Edits to a minibinder against a Rieske domain-containing protein

The target was a Rieske domain-containing protein from Clupeocephala, or possibly one domain of it.

Target sequence: MTAHSSKTVLSLDSEAVLSLKDGINFKKSPDDAKCYIIYKENGELKACKNQCKHQGGLFIKDIEDLDGRTVRCTKHFWKLNVSTMQYVNPPDSFTQDELVPSSSCPFLWPSKSDMRNTV

Starting binder sequence: GMILNFLIKLVKKGLNISSSKERKKFFRKELEKFLEENKSLEELIEIKSSDKFESLYKEVEKEFPDDMNVVQDLMAAFMKVLEELIKKRQ

Folding the sequences together gives this model.
């Protein structure tokens, strides 16, 4: 028996959800060994890969951002607002690909291929 | 190497600090002391380059895969200290 065409790139159990701080969190997924950014506000979560769309650099928190919503790429220092998924430096020509959560569980993010295989 | 071992030691200490703000303050202080005492301007610039910095990030992440918020506090402080020390010495 396989995972029934369900692949997960990121999942959080209830303990992990409780450990999330308001604002920006980083989590490494045990399923694919990749790091993800999880933004928490008003009990709602948004997630994306820790990978800059420009040339694949890693994001770190932007220490100069007093609102706690911005990460900065280590390669060319592009800045991403993770509450909107829009790049803010350089301005607004790109968005980050937001992970789409499972309709049945907001803490479960399937892969895009699993979403296409739904029948 | 010597800097990777230092970073791993800092993460271990930072795990005992519950506040992200206090953790970053501790990391900045320790990083400033270590880098100023042990690294030349040319070495700081090399570390800041994306290949070296990212390599160190991934090695620390490998050691602490369940504590990425703490790792992030360290690596964000590290980049900031690198930027400040480079600017100071130029």
């Amino acid at each position: 028996m396989t995972a029934h065409s369900s692949k997960t790139v990121l999942s959080l159990d209830s303990e992990a959800v409780l450990s999330l701080k308001d604002g920006i969190n980083f989590k490494k997924s045990p399923d694919d060994a990749k790091c993800y950014i999880i933004y928490k506000e008003n009990g709602e979560l948004k997630a994306c890969k820790n990978q800059c769309k420009h040339q694949g650099g890693l994001f770190i928190k932007d220490i100069e951002d007093l609102d706690g919503r911005t990460v900065r790429c280590t390669k060319h220092f592009w800045k991403l607002n993770v509450s909107t998924m829009q790049y803010v430096n350089p301005p607004d020509s790109f968005t980050q690909d937001e992970l789409v959560p499972s309709s049945s569980c907001p803490f479960l993010w399937p892969s895009k291929s699993d979403m296409r295989n739904t029948v | 190497g010597m800097i990777l071992n230092f970073l791993i030691k800092l993460v271990k200490k930072g795990l005992n600090i519950s506040s992200s703000k206090e953790r970053k303050k501790f990391f900045r202080k320790e990083l400033e002391k270590f880098l100023e005492e042990n690294k030349s301007l040319e070495e700081l610039i090399e570390i800041k380059s994306s290949d070296k910095f990212e390599s160190l990030y991934k090695e620390v992440e490998k050691e602490f895969p369940d504590d990425m918020n703490v790792v992030q506090d360290l690596m964000a402080a590290f980049m900031k200290v690198l930027e400040e020390l480079i600017k100071k010495r130029q």

All structures and effects on binding described here were computed rather than measured.

Round 1. The edits F53H and D73E were made together. Binder F53, in helix 4, had packed against target T74, and binder D73, in helix 5, had formed a salt bridge with target K61. Introduced into the starting design, the pair produced a large loss in predicted binding and was discarded. The variant could not be placed reliably on the target. A more polar ring may have weakened the packing, or a longer acid may have misaligned the salt bridge.

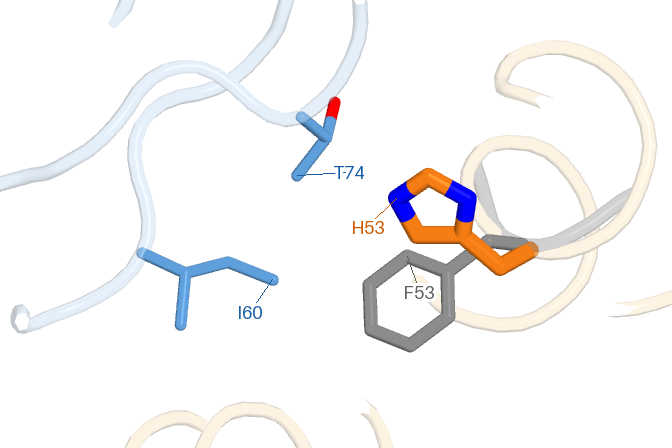
F53H is shown near target I60 and T74, with the old side chain in gray, the new one in orange and target residues in blue. In every panel, a dashed line is a polar contact in that particular model; some don't hold up in repeat predictions, and the text doesn't count them.

Round 2. E54D and E61D shortened two acids in helix 4. Binder E54 had packed on target L58 and K75, hydrogen-bonded to T74 and the L58 backbone, and paired with the charge of K75. Binder E61 had formed a salt bridge with target K28. Following these edits, the target was predicted to be bound less well, and neither was kept. D54 retained only the L58 packing and the T74 bond, while D61 merely grazed target C35. Aspartate was probably too short to reach the lysines, although the edits were not tested separately.

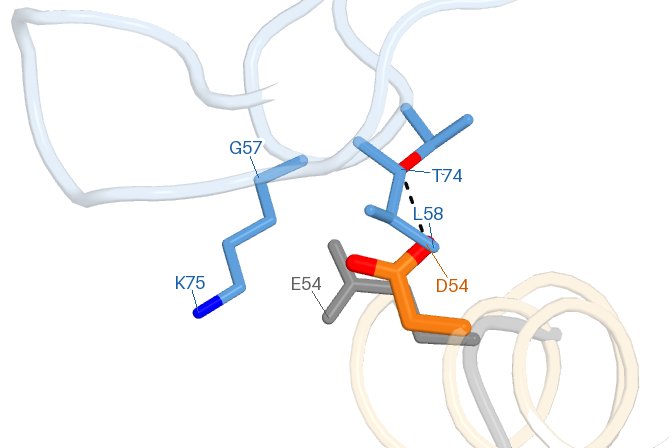
E54D is shown with target G57, L58, T74 and K75.

Round 3. A76S added a hydroxyl to a helix 5 residue that had rested against target I63. Swapped into the working design, it did not appreciably alter predicted binding and was not adopted. S76 hydrogen-bonded to the backbone of target K61 but gave up the I63 contact, so the gain and loss may have cancelled.

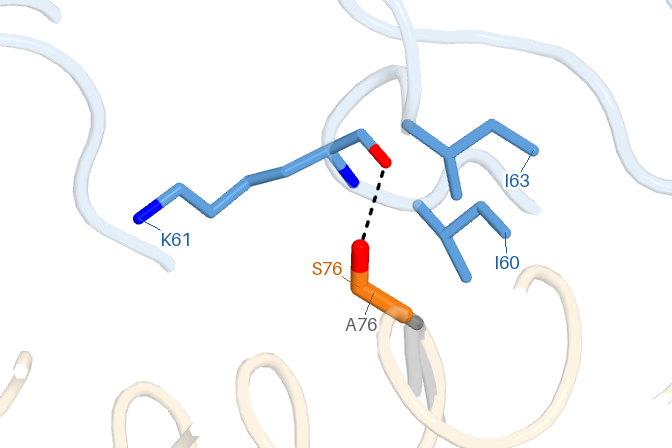
A76S is shown with target I60, K61 and I63.

Round 4. E83D shortened the helix 5 acid that had formed a salt bridge with target R72. The modelled interaction suffered, and E83 was retained. D83 still paired with R72, but the distant bridge between binder E61 and target K28 was lost, as was the packing of binder N69 on target N25. Keeping the shorter acid within reach may have shifted the whole binder.

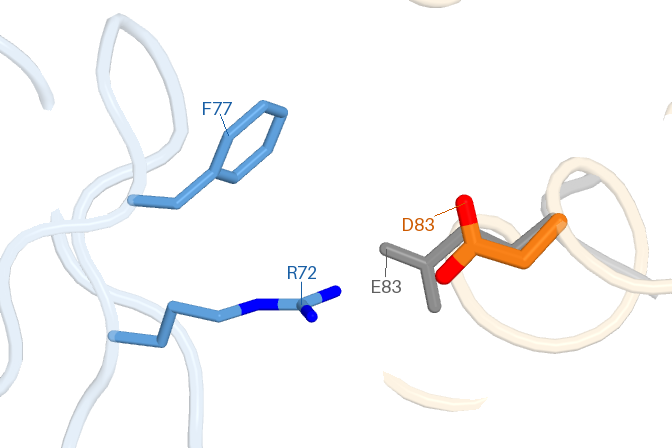
E83D is shown with target R72 and F77.

Round 5. F53L replaced the aromatic ring that had lain against target T74 with a smaller aliphatic group. The prediction marked it as a likely setback, and it was dropped. L53 still touched T74, and binder M75 now packed on target I60. However, binder M79 left I60, A76 left target I63, and E61 lost its bridge to target K28. The bulk of phenylalanine may have helped to seat the binder's helices.

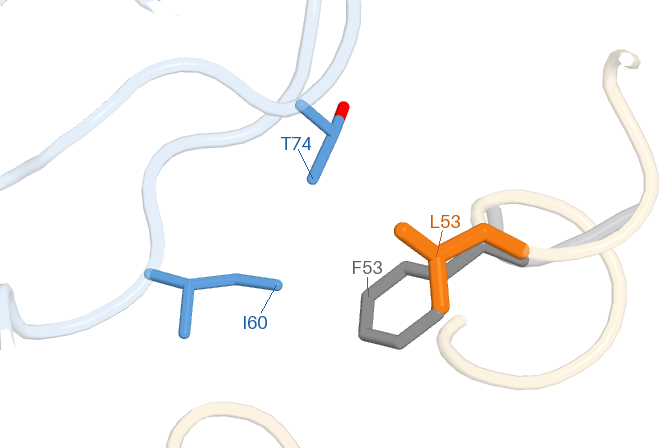
F53L is shown with target I60 and T74.

Round 6. Q72E turned an amide in helix 5 into an acid. Binder Q72 had packed on target F26 and I60 and hydrogen-bonded to the backbone of strand residues F59 and K61. The edit appeared to hurt computed binding and was rejected. E72 kept the packing and the K61 bond but lost the bond to F59. An amide can both donate and accept hydrogen bonds, whereas a carboxylate only accepts, which probably suited this stretch of backbone less well.

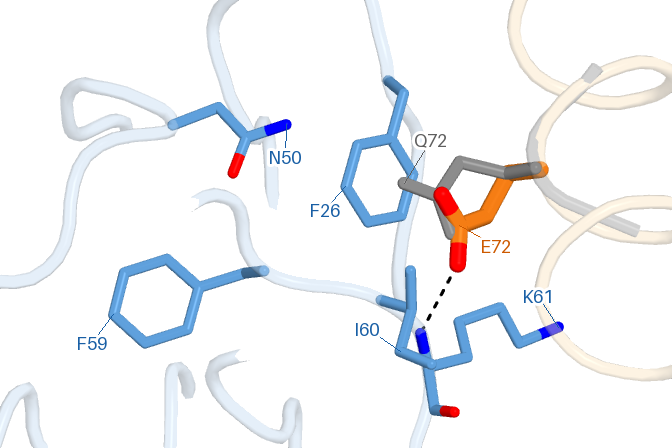
Q72E is shown with target F26, N50, F59, I60 and K61.

Round 7. M75E placed a negative charge in helix 5, where the binder's methionine had only brushed target I60. Introduced into the working design, it produced a large loss in predicted binding and was discarded. No dependable bound arrangement emerged. Despite the slight original contact, a charge beside the nonpolar I60 may have been costly to shield from water.

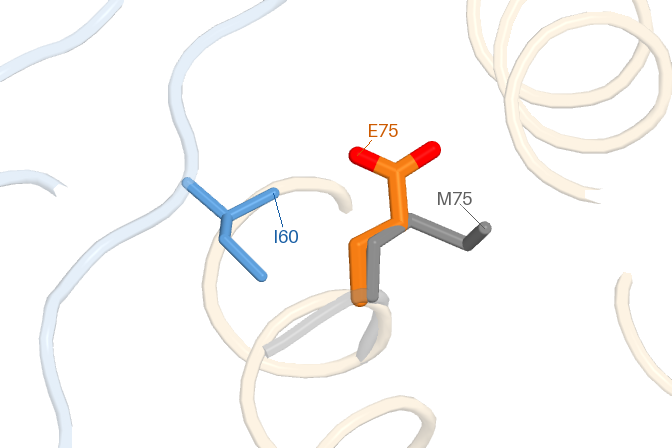
M75E is shown near target I60, with the variant laid onto the earlier design's pose.

Round 8. M75K gave the same binder position, at the edge of target I60, a positive charge. Following this edit, the target was expected to be bound far less well, and the methionine stayed. The binder's placement was again uncertain. Since charges of either sign fared badly, the position probably needed a nonpolar side chain, whether for the interface or for the binder's own fold.

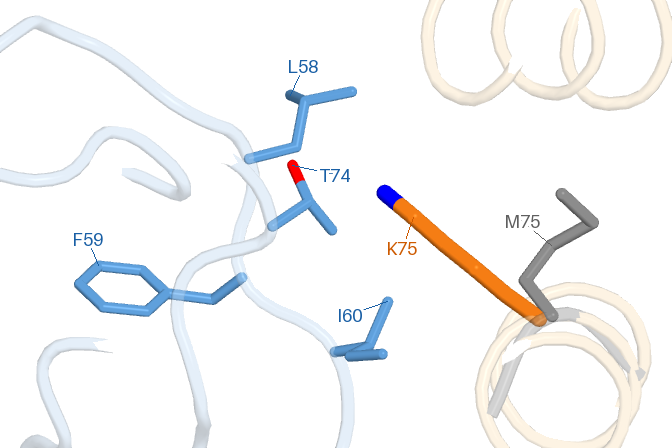
M75K is shown near target L58, F59, I60 and T74, with the variant laid onto the earlier design's pose.

Round 9. Q72N was combined with A76S. Binder Q72 had engaged target F26, I60 and the backbone of F59 and K61, while A76 had touched target I63. Swapped in together, the edits boosted predicted binding, and the variant became the working design. N72 preserved the glutamine's contacts, and S76 bonded to the K61 backbone while also packing on I63. Binder Y57 gained a bond to the target F59 backbone. Because A76S alone had been neutral, the gain appeared to require Q72N, alone or in partnership. The shorter amide may have let the helix settle closer to the strand.

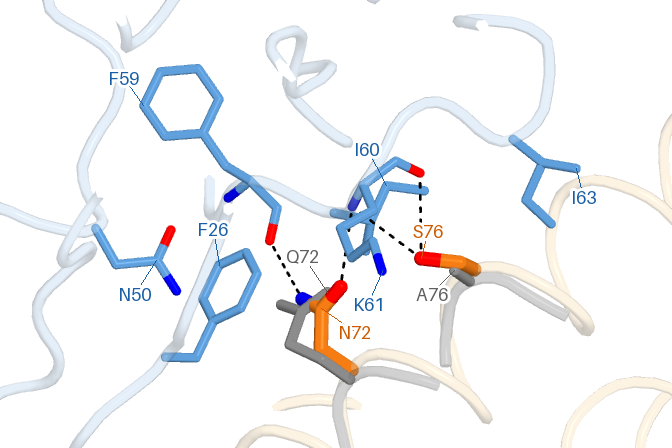
Q72N and A76S are shown with target F26, N50, F59, I60, K61 and I63.

Round 10. N69W and S76W put two large rings into helix 5. Binder N69 had hydrogen-bonded to target N25 and the F26 backbone, and S76 had contacted target I63 and the K61 backbone. The predicted interaction suffered severely, and both edits were abandoned. With no trustworthy model of the complex, the cause could only be inferred: either tryptophan may have crowded a closely fitting surface while removing a polar anchor.

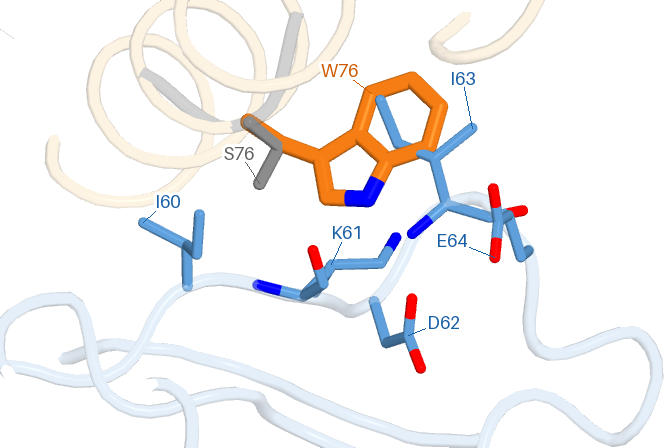
S76W is shown near target I60, K61, D62, I63 and E64, with the variant laid onto the earlier design's pose.

Round 11. D51A and V81T altered two peripheral binder residues. D51, in helix 4, had made only glancing contact with target K75, and V81, in helix 5, had no consistent target partner. The pair was predicted to be an improvement and was carried forward. Neither new residue held a stable contact with the target. Binder S50 gained packing on target K75, while binder K48 left target F77 and Y57 lost its bond to the F59 backbone. These changes did not explain the gain, and neither edit could be credited alone.

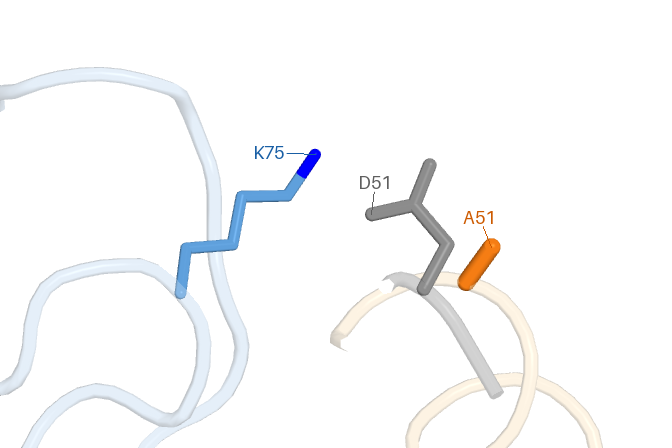
D51A is shown with target K75.

Round 12. M79D substituted a short acid for the helix 5 methionine that had packed on target I60 and F77. It seemed to hurt modelled binding and was not kept. D79 still touched I60 and formed a salt bridge with target R72, but it no longer reached F77. The new charge pair evidently did not make up for the nonpolar cover that methionine had provided.

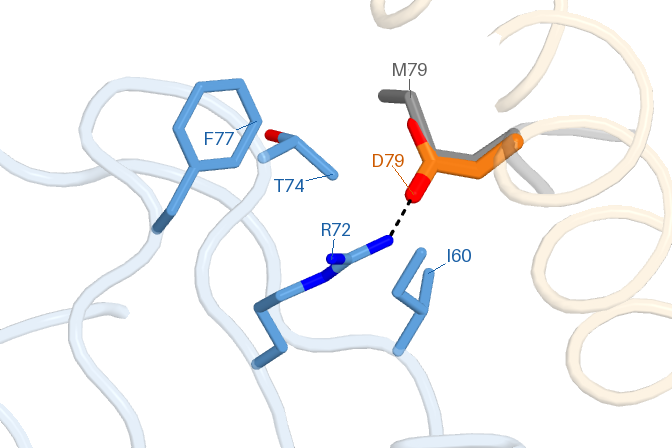
M79D is shown with target I60, R72, T74 and F77.

Round 13. P65R and N72A were tried together. Binder P65, in a loop, had lain at the fringe of target K28, and N72 had packed on target F26 and I60 and bonded to the F59 and K61 backbone. Introduced into the working design, they produced a loss in predicted binding and were rejected. R65 only skimmed target K28 and A33, and A72 kept just the F26 contact. The salt bridges from binder E61 to target K28 and binder K80 to target E64 also disappeared. Losing the amide was a plausible cause, consistent with round 6, but arginine near K28 may have contributed.

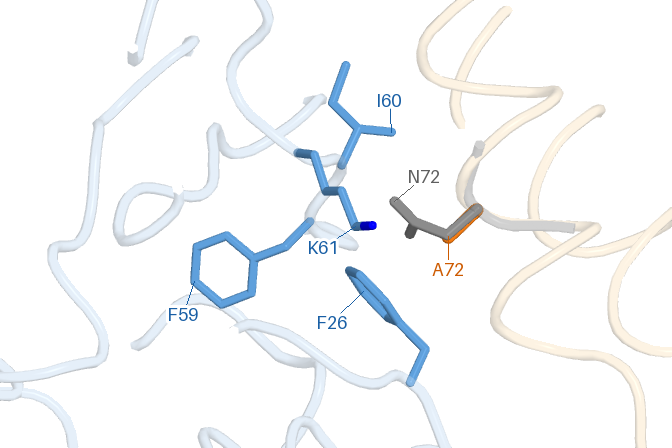
N72A is shown with target F26, F59, I60 and K61.

Round 14. E61Q neutralised the binder's salt-bridge partner for target K28, and E83K reversed the charge of its partner for target R72. Following these edits, the target was predicted to be bound far less well, and both glutamates were retained. Q61 made only faint contact with target C35, N50 and L58, and K83 found no lasting partner. The bridges to target K61 and E64 were lost too. The combined result suggested that this lysine- and arginine-bearing surface favored acidic partners.

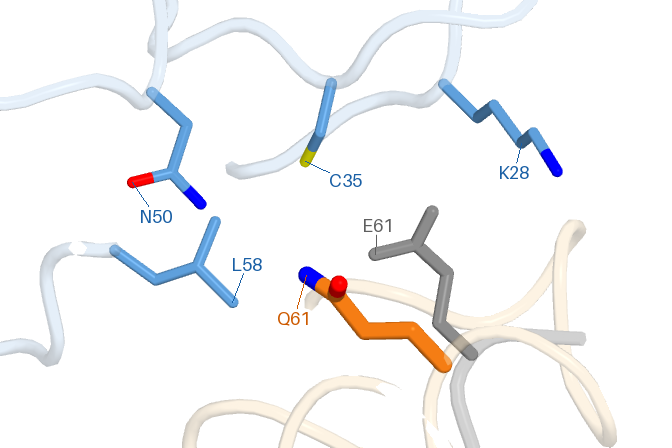
E61Q is shown with target K28, C35, N50 and L58.

Round 15. D73I and M79G changed two helix 5 residues. Binder D73 had paired with target K61, and M79 had covered target I60 and F77. Swapped into the working design, the edits greatly impaired computed binding and were discarded. Neither replacement maintained contact with the target, and binder S76 shifted from target I63 to I60. The lost salt bridge, the lost packing and glycine's tendency to loosen helices could each have played a part.

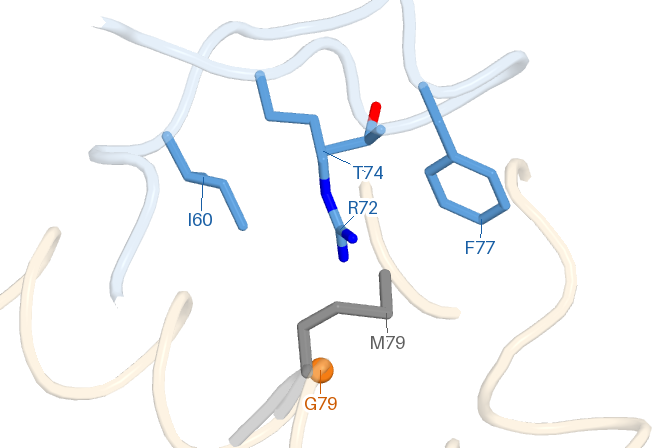
M79G is shown with target I60, R72, T74 and F77.

Round 16. S50A removed the hydroxyl from a helix 4 residue that had rested against target K75. The predicted interaction was essentially unaffected, and the working design kept its serine. A50 packed on K75 as before, which suggested that the hydroxyl contributed little.

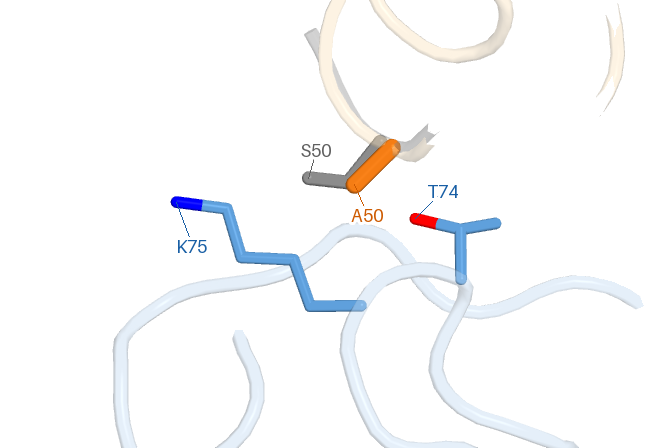
S50A is shown with target T74 and K75.

Round 17. K24I replaced a lysine in binder helix 2 that had sat close to the like-charged target K61. By prediction it was a likely improvement, and it was adopted. Binder I24 packed on target I63, while binder S20 gained a hydrogen bond to K61 and S76 packed against that lysine. Binder K58 lost its packing on target L58, and N72 its packing on target I60. The edit probably relieved charge repulsion while adding a nonpolar contact.

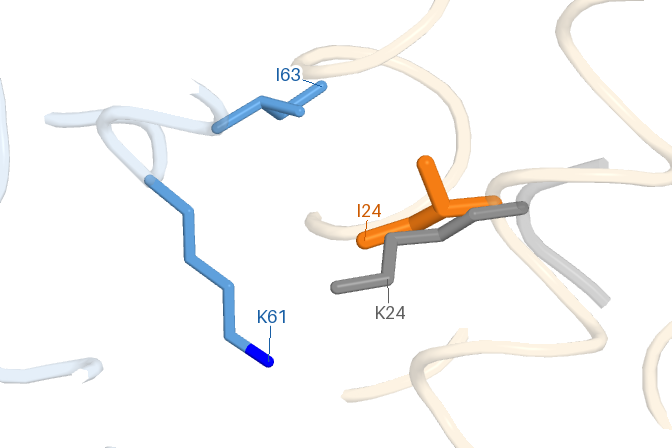
K24I is shown with target K61 and I63.

The best design overall carried K24I, D51A, Q72N, A76S and V81T. Its predicted binding was far better than that of the starting design, and its interface was modelled with confidence.

Final binder sequence: GMILNFLIKLVKKGLNISSSKERIKFFRKELEKFLEENKSLEELIEIKSSAKFESLYKEVEKEFPDDMNVVNDLMSAFMKTLEELIKKRQ

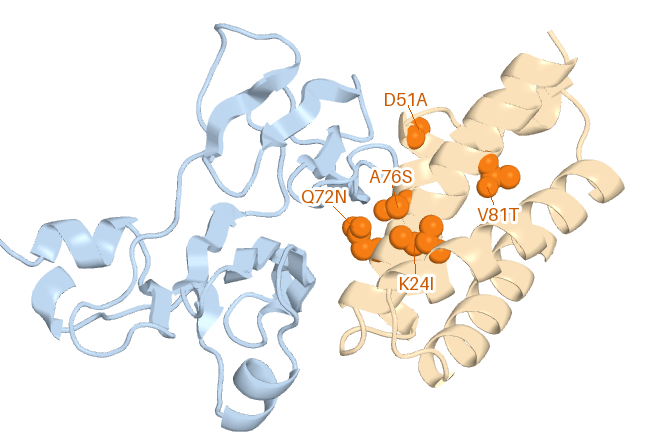
The whole final complex is shown with the target in pale blue, the binder in pale orange and the side chains that differ from the start as orange spheres.

The predictions favored a binder that combined backbone hydrogen bonds and nonpolar packing at the centre of the site with complementary charges around it. In helix 5, they favored an amide at position 72, with asparagine accompanied by a small serine at 76, to engage the backbone of target F59 and K61. Binder N69 bonded to target N25 and F26, and the neighbouring M68 packed on F26, although M68 was never varied. Methionine was preferred at binder positions 75 and 79, near target I60 and F77, as were phenylalanine at 53 against target T74 and isoleucine at 24 against target I63.

The favored charge pattern placed binder E54, E61, D73 and E83 opposite target K75, K28, K61 and R72, respectively, with binder K80 facing target E64. Only for E83 was the preferred acid length shown by a lone edit. The predictions argued against charges at binder positions 72, 75 and 79 and against a lysine beside target K61. On the less certain evidence of paired edits, they also disfavored large rings at 69 and 76, and shortening, neutralising or reversing the acids that met the target's basic side chains.